# Substitutions in a minibinder against a Paraburkholderia BON domain-containing protein

Target, a BON domain-containing protein from Paraburkholderia: MKKANLIMTAICSLLALGTASAWAQNQASDATASAPVTASAPLSPKAMRTANRLLAKDVRRALVKVKDLDSTNIVVSAKNGLILLGGTVPAGDQIQLAVTTAQGVSGVREVRNGLRIRAPGQ

Starting minibinder: SLFRYMRIFKRMLQDYLKDPGDKEQAEFLYEMMSFLEEEVEDEPMDDPDEKKLYEEIKELMKEIKRRAQ

All structures and binding changes described here were computed by a prediction model, not measured.

## 1. Tyr5→Asn, Arg11→Lys, Phe28→Thr

Substituting Tyr5→Asn and Arg11→Lys in the binder's first helix and Phe28→Thr in its second left predicted affinity about the same. Asn5 lacked tyrosine's hydrogen bond to target Ser77, and Lys11 let go of target Arg118 and Gln122. Phe28 had covered the target's Leu84–Gly86 stretch, Arg112 and Gly114, whereas threonine reached only Gly114. New contacts from binder Met32 to target Val75 and Gly86 may have compensated. The starting design remained the running best.

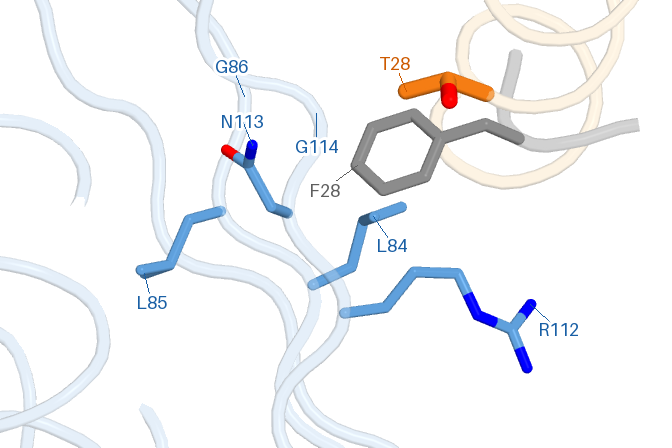
Binder substitution Phe28→Thr near target Leu84, Gly86, Arg112 and Gly114, with the old side chain gray, the new one orange and target residues blue. Throughout, dashed lines are the polar contacts of just the one model drawn; only those that persist from model to model count as bonds in the text.

## 2. Asp15→Glu

Asp15→Glu, in the first helix, made no appreciable difference to predicted affinity and was not kept. The longer acid lost the salt bridge to target Arg118, and binder Arg11 also left that residue. These contacts apparently contributed little.

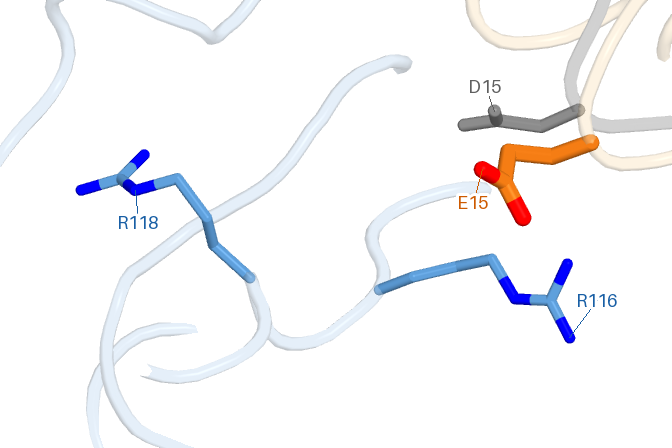
Asp15→Glu near target Arg116 and Arg118.

## 3. Arg4→Leu, Ile8→Leu, Gln25→Asp

The mutant with Arg4→Leu, Ile8→Leu and Gln25→Asp was less likely to bind, by the model, and was discarded. In the first helix, Arg4 had hydrogen-bonded to the backbone of target Ser71, Thr72 and Ile74, which a leucine side chain cannot do. Ile8 had rested against target Asn73 and Val75, but Leu8 kept only Val75. These losses may have outweighed a new salt bridge from Asp25, in the second helix, to target Arg116.

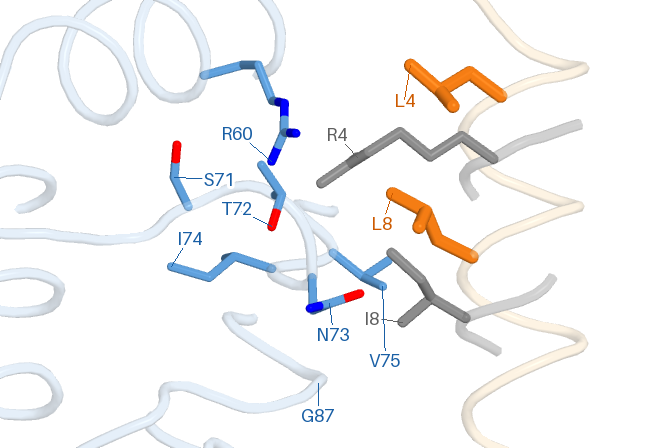
Ile8→Leu and Arg4→Leu near target Arg60 and Ser71 through Val75.

## 4. Ile8→Tyr

With Ile8→Tyr, predicted affinity decreased sharply, and isoleucine stayed. The model could no longer place the binder with confidence, so the new contacts are unknown. A bulky ring may simply not fit where isoleucine met target Asn73 and Val75.

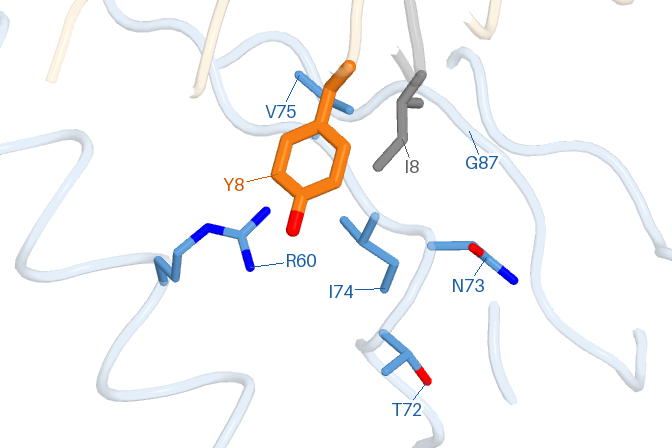
Ile8→Tyr near target Asn73 and Val75.

## 5. Arg4→Lys, Ile8→Leu, Glu24→Ile

Combining Arg4→Lys, Ile8→Leu and Glu24→Ile caused a large decrease in predicted affinity, and none was retained. Lys4 still put a positive charge near target Arg60, but without the backbone hydrogen bonds made by arginine's guanidinium group. Leu8 touched both target Asn73 and Val75, and position 24, in the second helix, had no lasting contact before or after. Lys4 is a plausible cause, though it was not isolated.

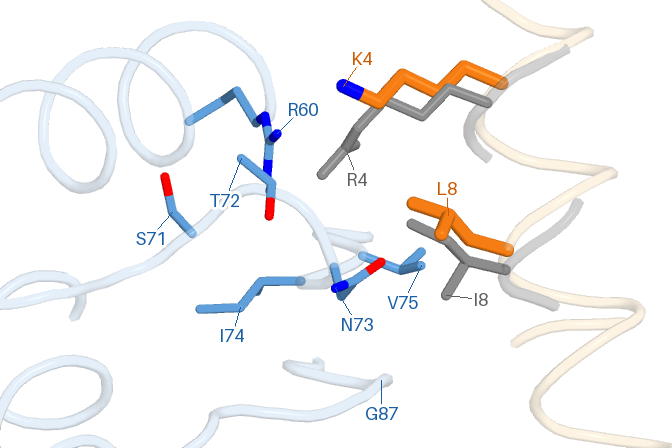
Ile8→Leu and Arg4→Lys near target Arg60 and Ser71 through Val75.

## 6. Gln25→Met

Gln25→Met increased predicted affinity, and this mutant became the running best. Glutamine had only grazed target Arg116, whereas methionine lay against both that residue and target Gly114. Binder Asp22 also gained a salt bridge to Arg116. A flexible nonpolar side chain probably suits this loop, where glycine leaves the backbone exposed and arginine offers a hydrocarbon stem.

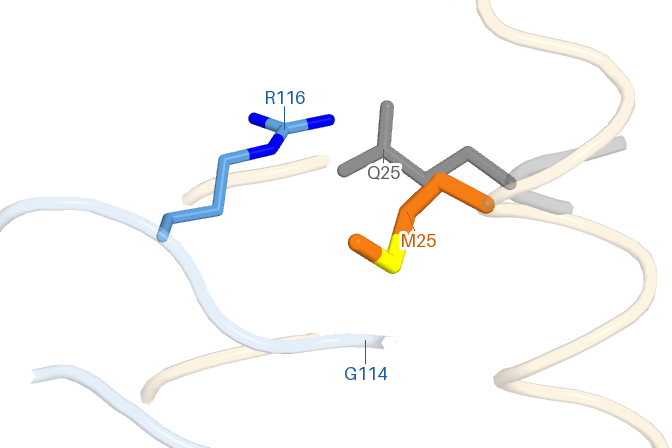
Gln25→Met near target Gly114 and Arg116, with the old binder laid onto the new pose.

## 7. Arg4→Gln, Phe28→Leu, Glu31→Arg

Predicted affinity held roughly steady with Arg4→Gln, Phe28→Leu and Glu31→Arg, so the running best stood. Gln4 kept a backbone hydrogen bond to target Thr72 while removing the charge near target Arg60. Leu28 covered less than phenylalanine, touching target Arg112 and Gly114. In the second helix, Arg31 replaced a salt bridge to Arg112 with a like-charge pairing, but lay along target Leu82 and Leu84. Gains and losses may have cancelled.

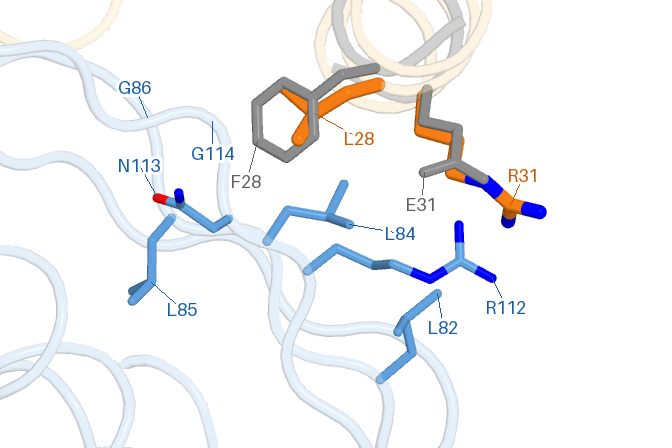
Phe28→Leu and Glu31→Arg near target Leu82, Leu84, Arg112 and Gly114.

## 8. Glu31→Leu

Glu31→Leu made the binder more likely to bind, by the model, and was carried forward. Leucine gave up the salt bridge to target Arg112 and settled against target Leu84. Binder Met32 and Phe35 gained contacts with target Leu84 and Leu82, respectively, and binder Tyr5 hydrogen-bonded to target Ser77. Covering this nonpolar strand surface seems to have been worth more than the ion pair.

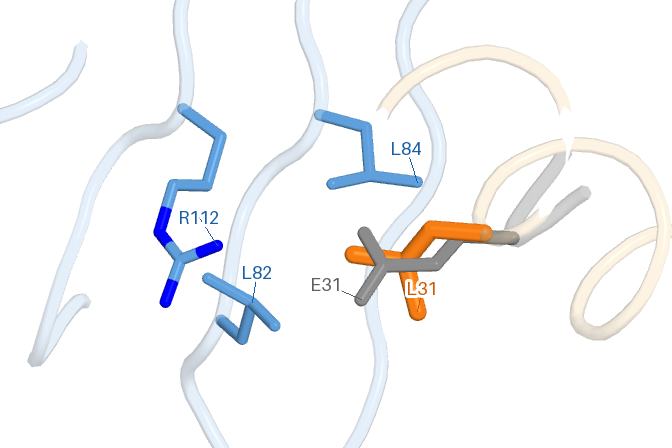
Glu31→Leu near target Leu82, Leu84 and Arg112.

## 9. Ile8→Val, Phe28→Lys, Asp42→Asn

A steep decrease in predicted affinity followed Ile8→Val, Phe28→Lys and Asp42→Asn, and all were dropped. Val8 lost target Asn73. Lys28 touched target Leu84 and hydrogen-bonded to the backbone of target Asn113, but brought positive charge to a site flanked by arginine. Asn42, in the second helix, exchanged salt bridges with target Arg49 and Arg53 for a hydrogen bond to Arg49. Either charge change could have hurt against so basic a surface.

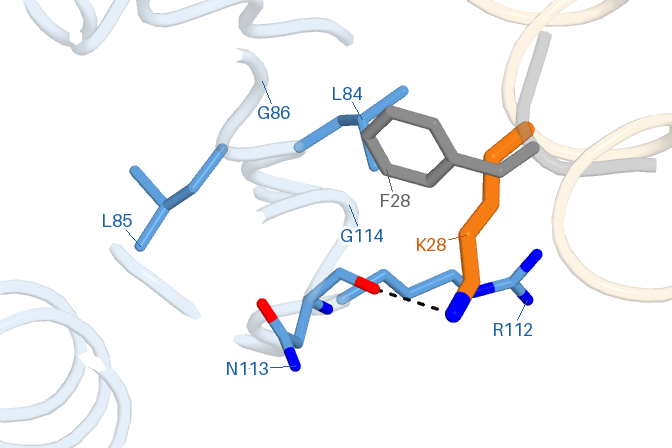
Phe28→Lys near target Leu84, Arg112 and Asn113.

## 10. Tyr5→Phe, Phe35→Asn, Lys62→Ala

Predicted affinity increased with Tyr5→Phe, Phe35→Asn and Lys62→Ala, giving a new running best. Phe5 stayed against target Val75 and Ser77 but lacked the hydroxyl that had bonded to the serine. Asn35 supplied a hydrogen bond to Ser77 instead and touched target Lys79, surrendering phenylalanine's broader coverage. Binder Met32 gained contact with Val75 and Ser77, while position 62, in the third helix, remained outside the interface. A closer fit along this strand may explain the gain, but no single substitution can be credited.

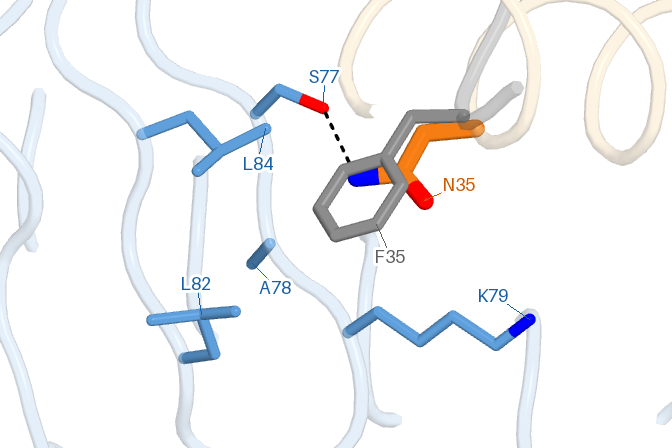
Phe35→Asn near target Ser77, Lys79, Leu82 and Leu84.

## 11. Glu43→Tyr

Glu43→Tyr, in the loop after the second helix, left predicted affinity essentially unchanged and was not adopted. A salt bridge to target Arg53 gave way to ring contact with the same residue. Arginine can partner either acids or aromatic rings, which may explain the even exchange.

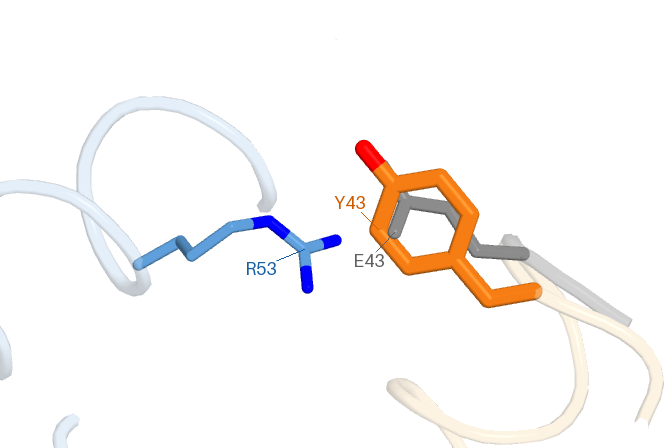
Glu43→Tyr near target Arg53.

## 12. Ile8→Gln

Ile8→Gln lowered predicted affinity, so the running best stood. Glutamine touched target Val75 and hydrogen-bonded to the backbone of target Thr72, but lost target Asn73. Binder Arg4 also lost its bonds to target Ser71 and Ile74, suggesting that position 8 influences how its neighbor sits.

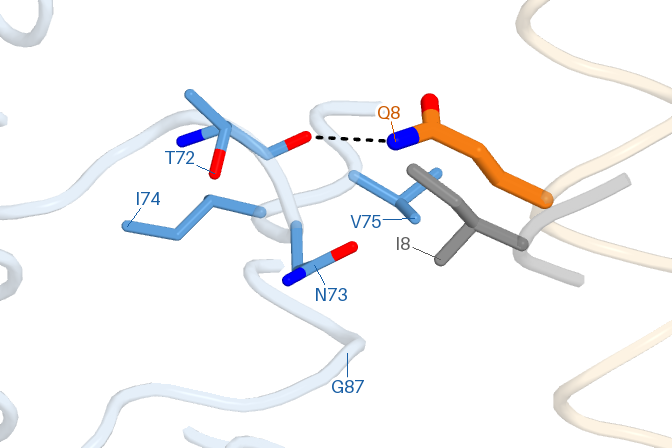
Ile8→Gln near target Thr72, Asn73 and Val75.

## 13. Lys10→Arg, Phe28→Ile, Glu43→Phe

The mutant bearing Lys10→Arg, Phe28→Ile and Glu43→Phe was about as likely to bind, by the model, and was set aside. Position 10, in the first helix, made no persistent contact either way. Ile28 retained only target Leu84 and Arg112, and Phe43 replaced the salt bridge to target Arg53 with ring contact, as tyrosine had. Binder Asp15 lost its bridge to target Arg118, again without evident cost.

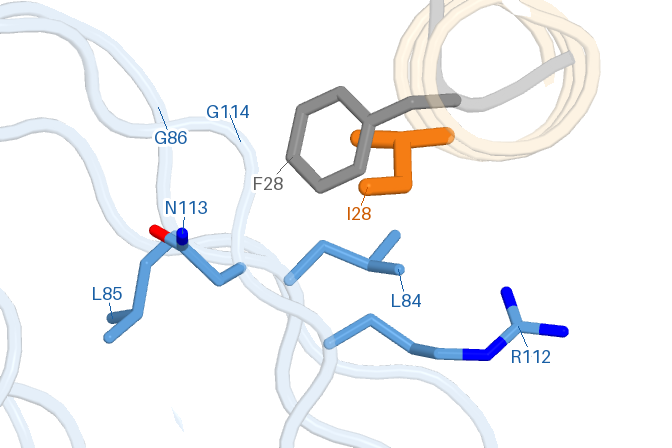
Phe28→Ile near target Leu84, Gly86, Arg112 and Gly114.

## 14. Ile8→Val, Met12→Glu, Glu38→Gln

Ile8→Val, Met12→Glu and Glu38→Gln together had little effect on predicted affinity and were not kept. Val8 again lost target Asn73. In the first helix, Met12 had covered target Gly86 and Gly87; glutamate kept Gly87 and formed a salt bridge to target Arg116, which binder Asp15 also engaged as Asp22 let go. In the second helix, Gln38 traded a bridge to target Lys79 for contact with target Arg49. The new ion pairs may have offset the losses, and valine alone probably did not explain the decrease in mutant 9.

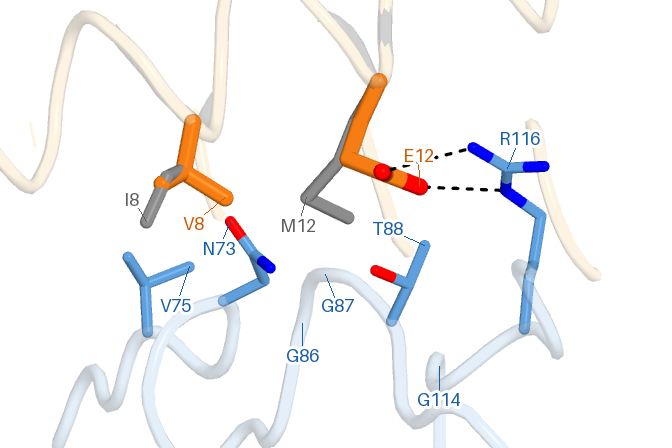
Ile8→Val and Met12→Glu near target Asn73, Val75, Gly87 and Arg116.

## 15. Ile8→Met

The model rated the Ile8→Met mutant less likely to bind, and it was rejected. Methionine kept target Asn73 and Val75 and added target Ile74, yet binder Arg4 lost its bonds to target Ser71 and Ile74, as with Gln8. A longer side chain may gain contact at its neighbor's expense.

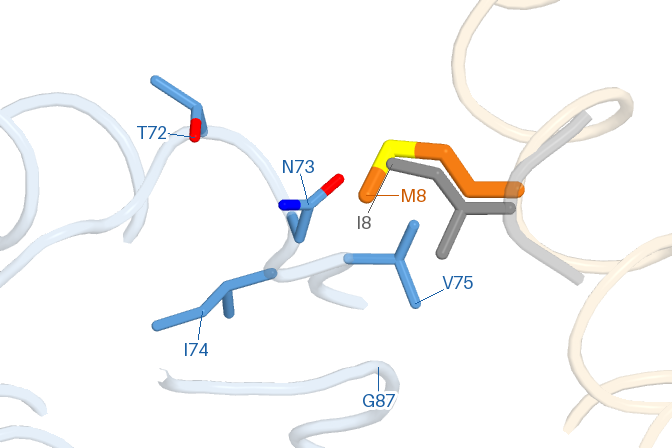
Ile8→Met near target Asn73, Ile74 and Val75.

## 16. Phe28→Tyr

Phe28→Tyr greatly decreased predicted affinity, and phenylalanine stayed. Tyrosine hydrogen-bonded to the backbone of target Leu84, Leu85 and Gly86 but lost contact with target Arg112 and Asn113. Accommodating the hydroxyl may have displaced the ring, although the contacts do not account for so large an effect.

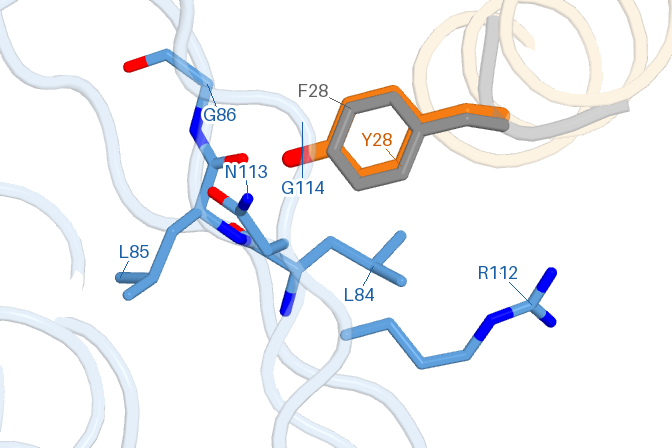
Phe28→Tyr near target Leu84 through Gly86 and Arg112 through Gly114.

## 17. Phe28→Ile

Alone, Phe28→Ile produced no clear shift in predicted affinity and did not replace the running best. Isoleucine touched only target Arg112 and Gly114, while binder Glu27 gained a salt bridge to Arg112. As the threonine and leucine mutants had suggested, this site seemed to tolerate smaller uncharged side chains.

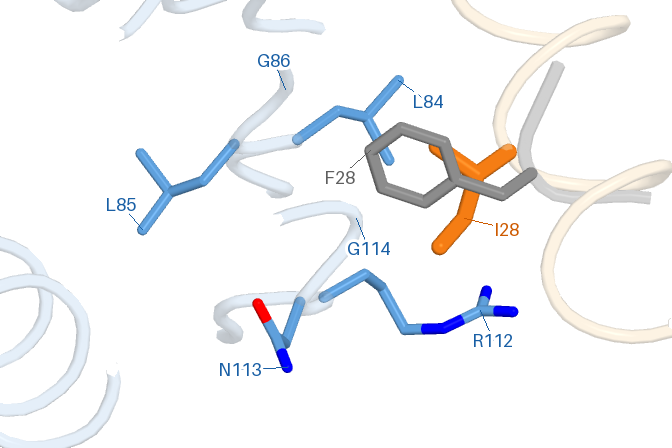
Phe28→Ile near target Leu84, Arg112 and Gly114.

## 18. Ile8→Thr, Met32→Phe, Asn35→Gln

With Ile8→Thr, Met32→Phe and Asn35→Gln, the binder was far less likely to bind, by the model, and the running best stood. In the second helix, Phe32 kept methionine's contacts with target Val75, Ser77 and Leu84, while Gln35 kept the Ser77 hydrogen bond and added Leu84. Thr8 lost target Asn73, and binder Arg4 lost its bonds to target Ser71 and Thr72. Either the smaller residue at position 8 or the added bulk at 32 and 35 could have unseated the first helix.

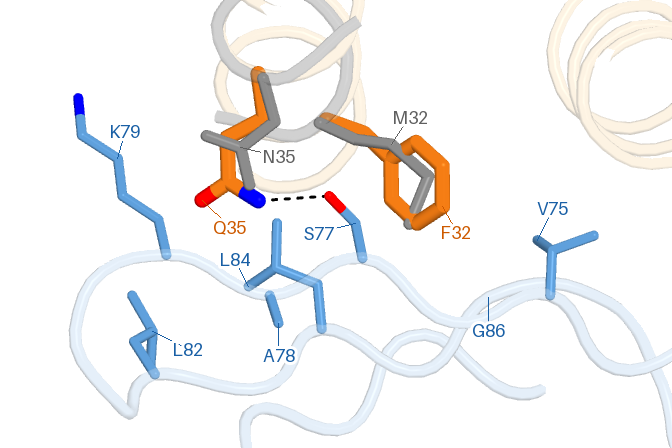
Met32→Phe and Asn35→Gln near target Val75, Ser77, Lys79 and Leu84.

## The final design and the target's preferences

The best design overall was mutant 10, carrying Tyr5→Phe, Gln25→Met, Glu31→Leu, Phe35→Asn and Lys62→Ala. Its interface was modelled with confidence, and its predicted affinity was far above that of the starting design.

Final minibinder: SLFRFMRIFKRMLQDYLKDPGDKEMAEFLYLMMSNLEEEVEDEPMDDPDEKKLYEEIKELMAEIKRRAQ

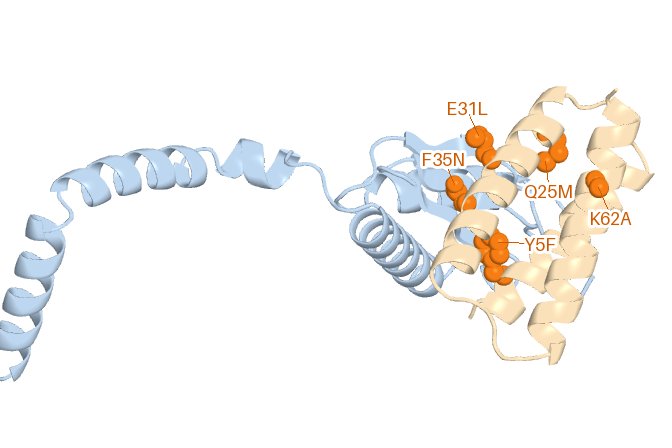
The final complex, with the target pale blue, the binder pale orange and side chains that differ from the start as orange spheres.

The predictions favored a largely nonpolar binder face over the target's strands, with Phe5, Ile8 and Met32 around target Val75, and Phe28 and Leu31 against target Leu84. Met25, beside target Gly114 and Arg116, and Leu31 each raised predicted affinity alone. Asn35, bonded to target Ser77, helped only as part of a combination, so its own contribution remained uncertain.

Binder position 8 was especially selective, preferring isoleucine beside an Arg4 that could hydrogen-bond to the target's backbone. Tyrosine, glutamine and methionine at position 8 each lowered predicted affinity. Position 28 accepted phenylalanine or smaller uncharged residues, but tyrosine should be avoided and lysine was suspect.

Around this core, binder Asp22, Glu38 and Asp42 paired with target Arg116, Lys79 and the Arg49–Arg53 pair, respectively, although several salt bridges proved exchangeable and position 43 accepted an acid or a ring. Overall, the predictions favored close nonpolar fit with an acidic rim, and disfavored extra length or bulk at positions 8 and 28, even where it added contacts.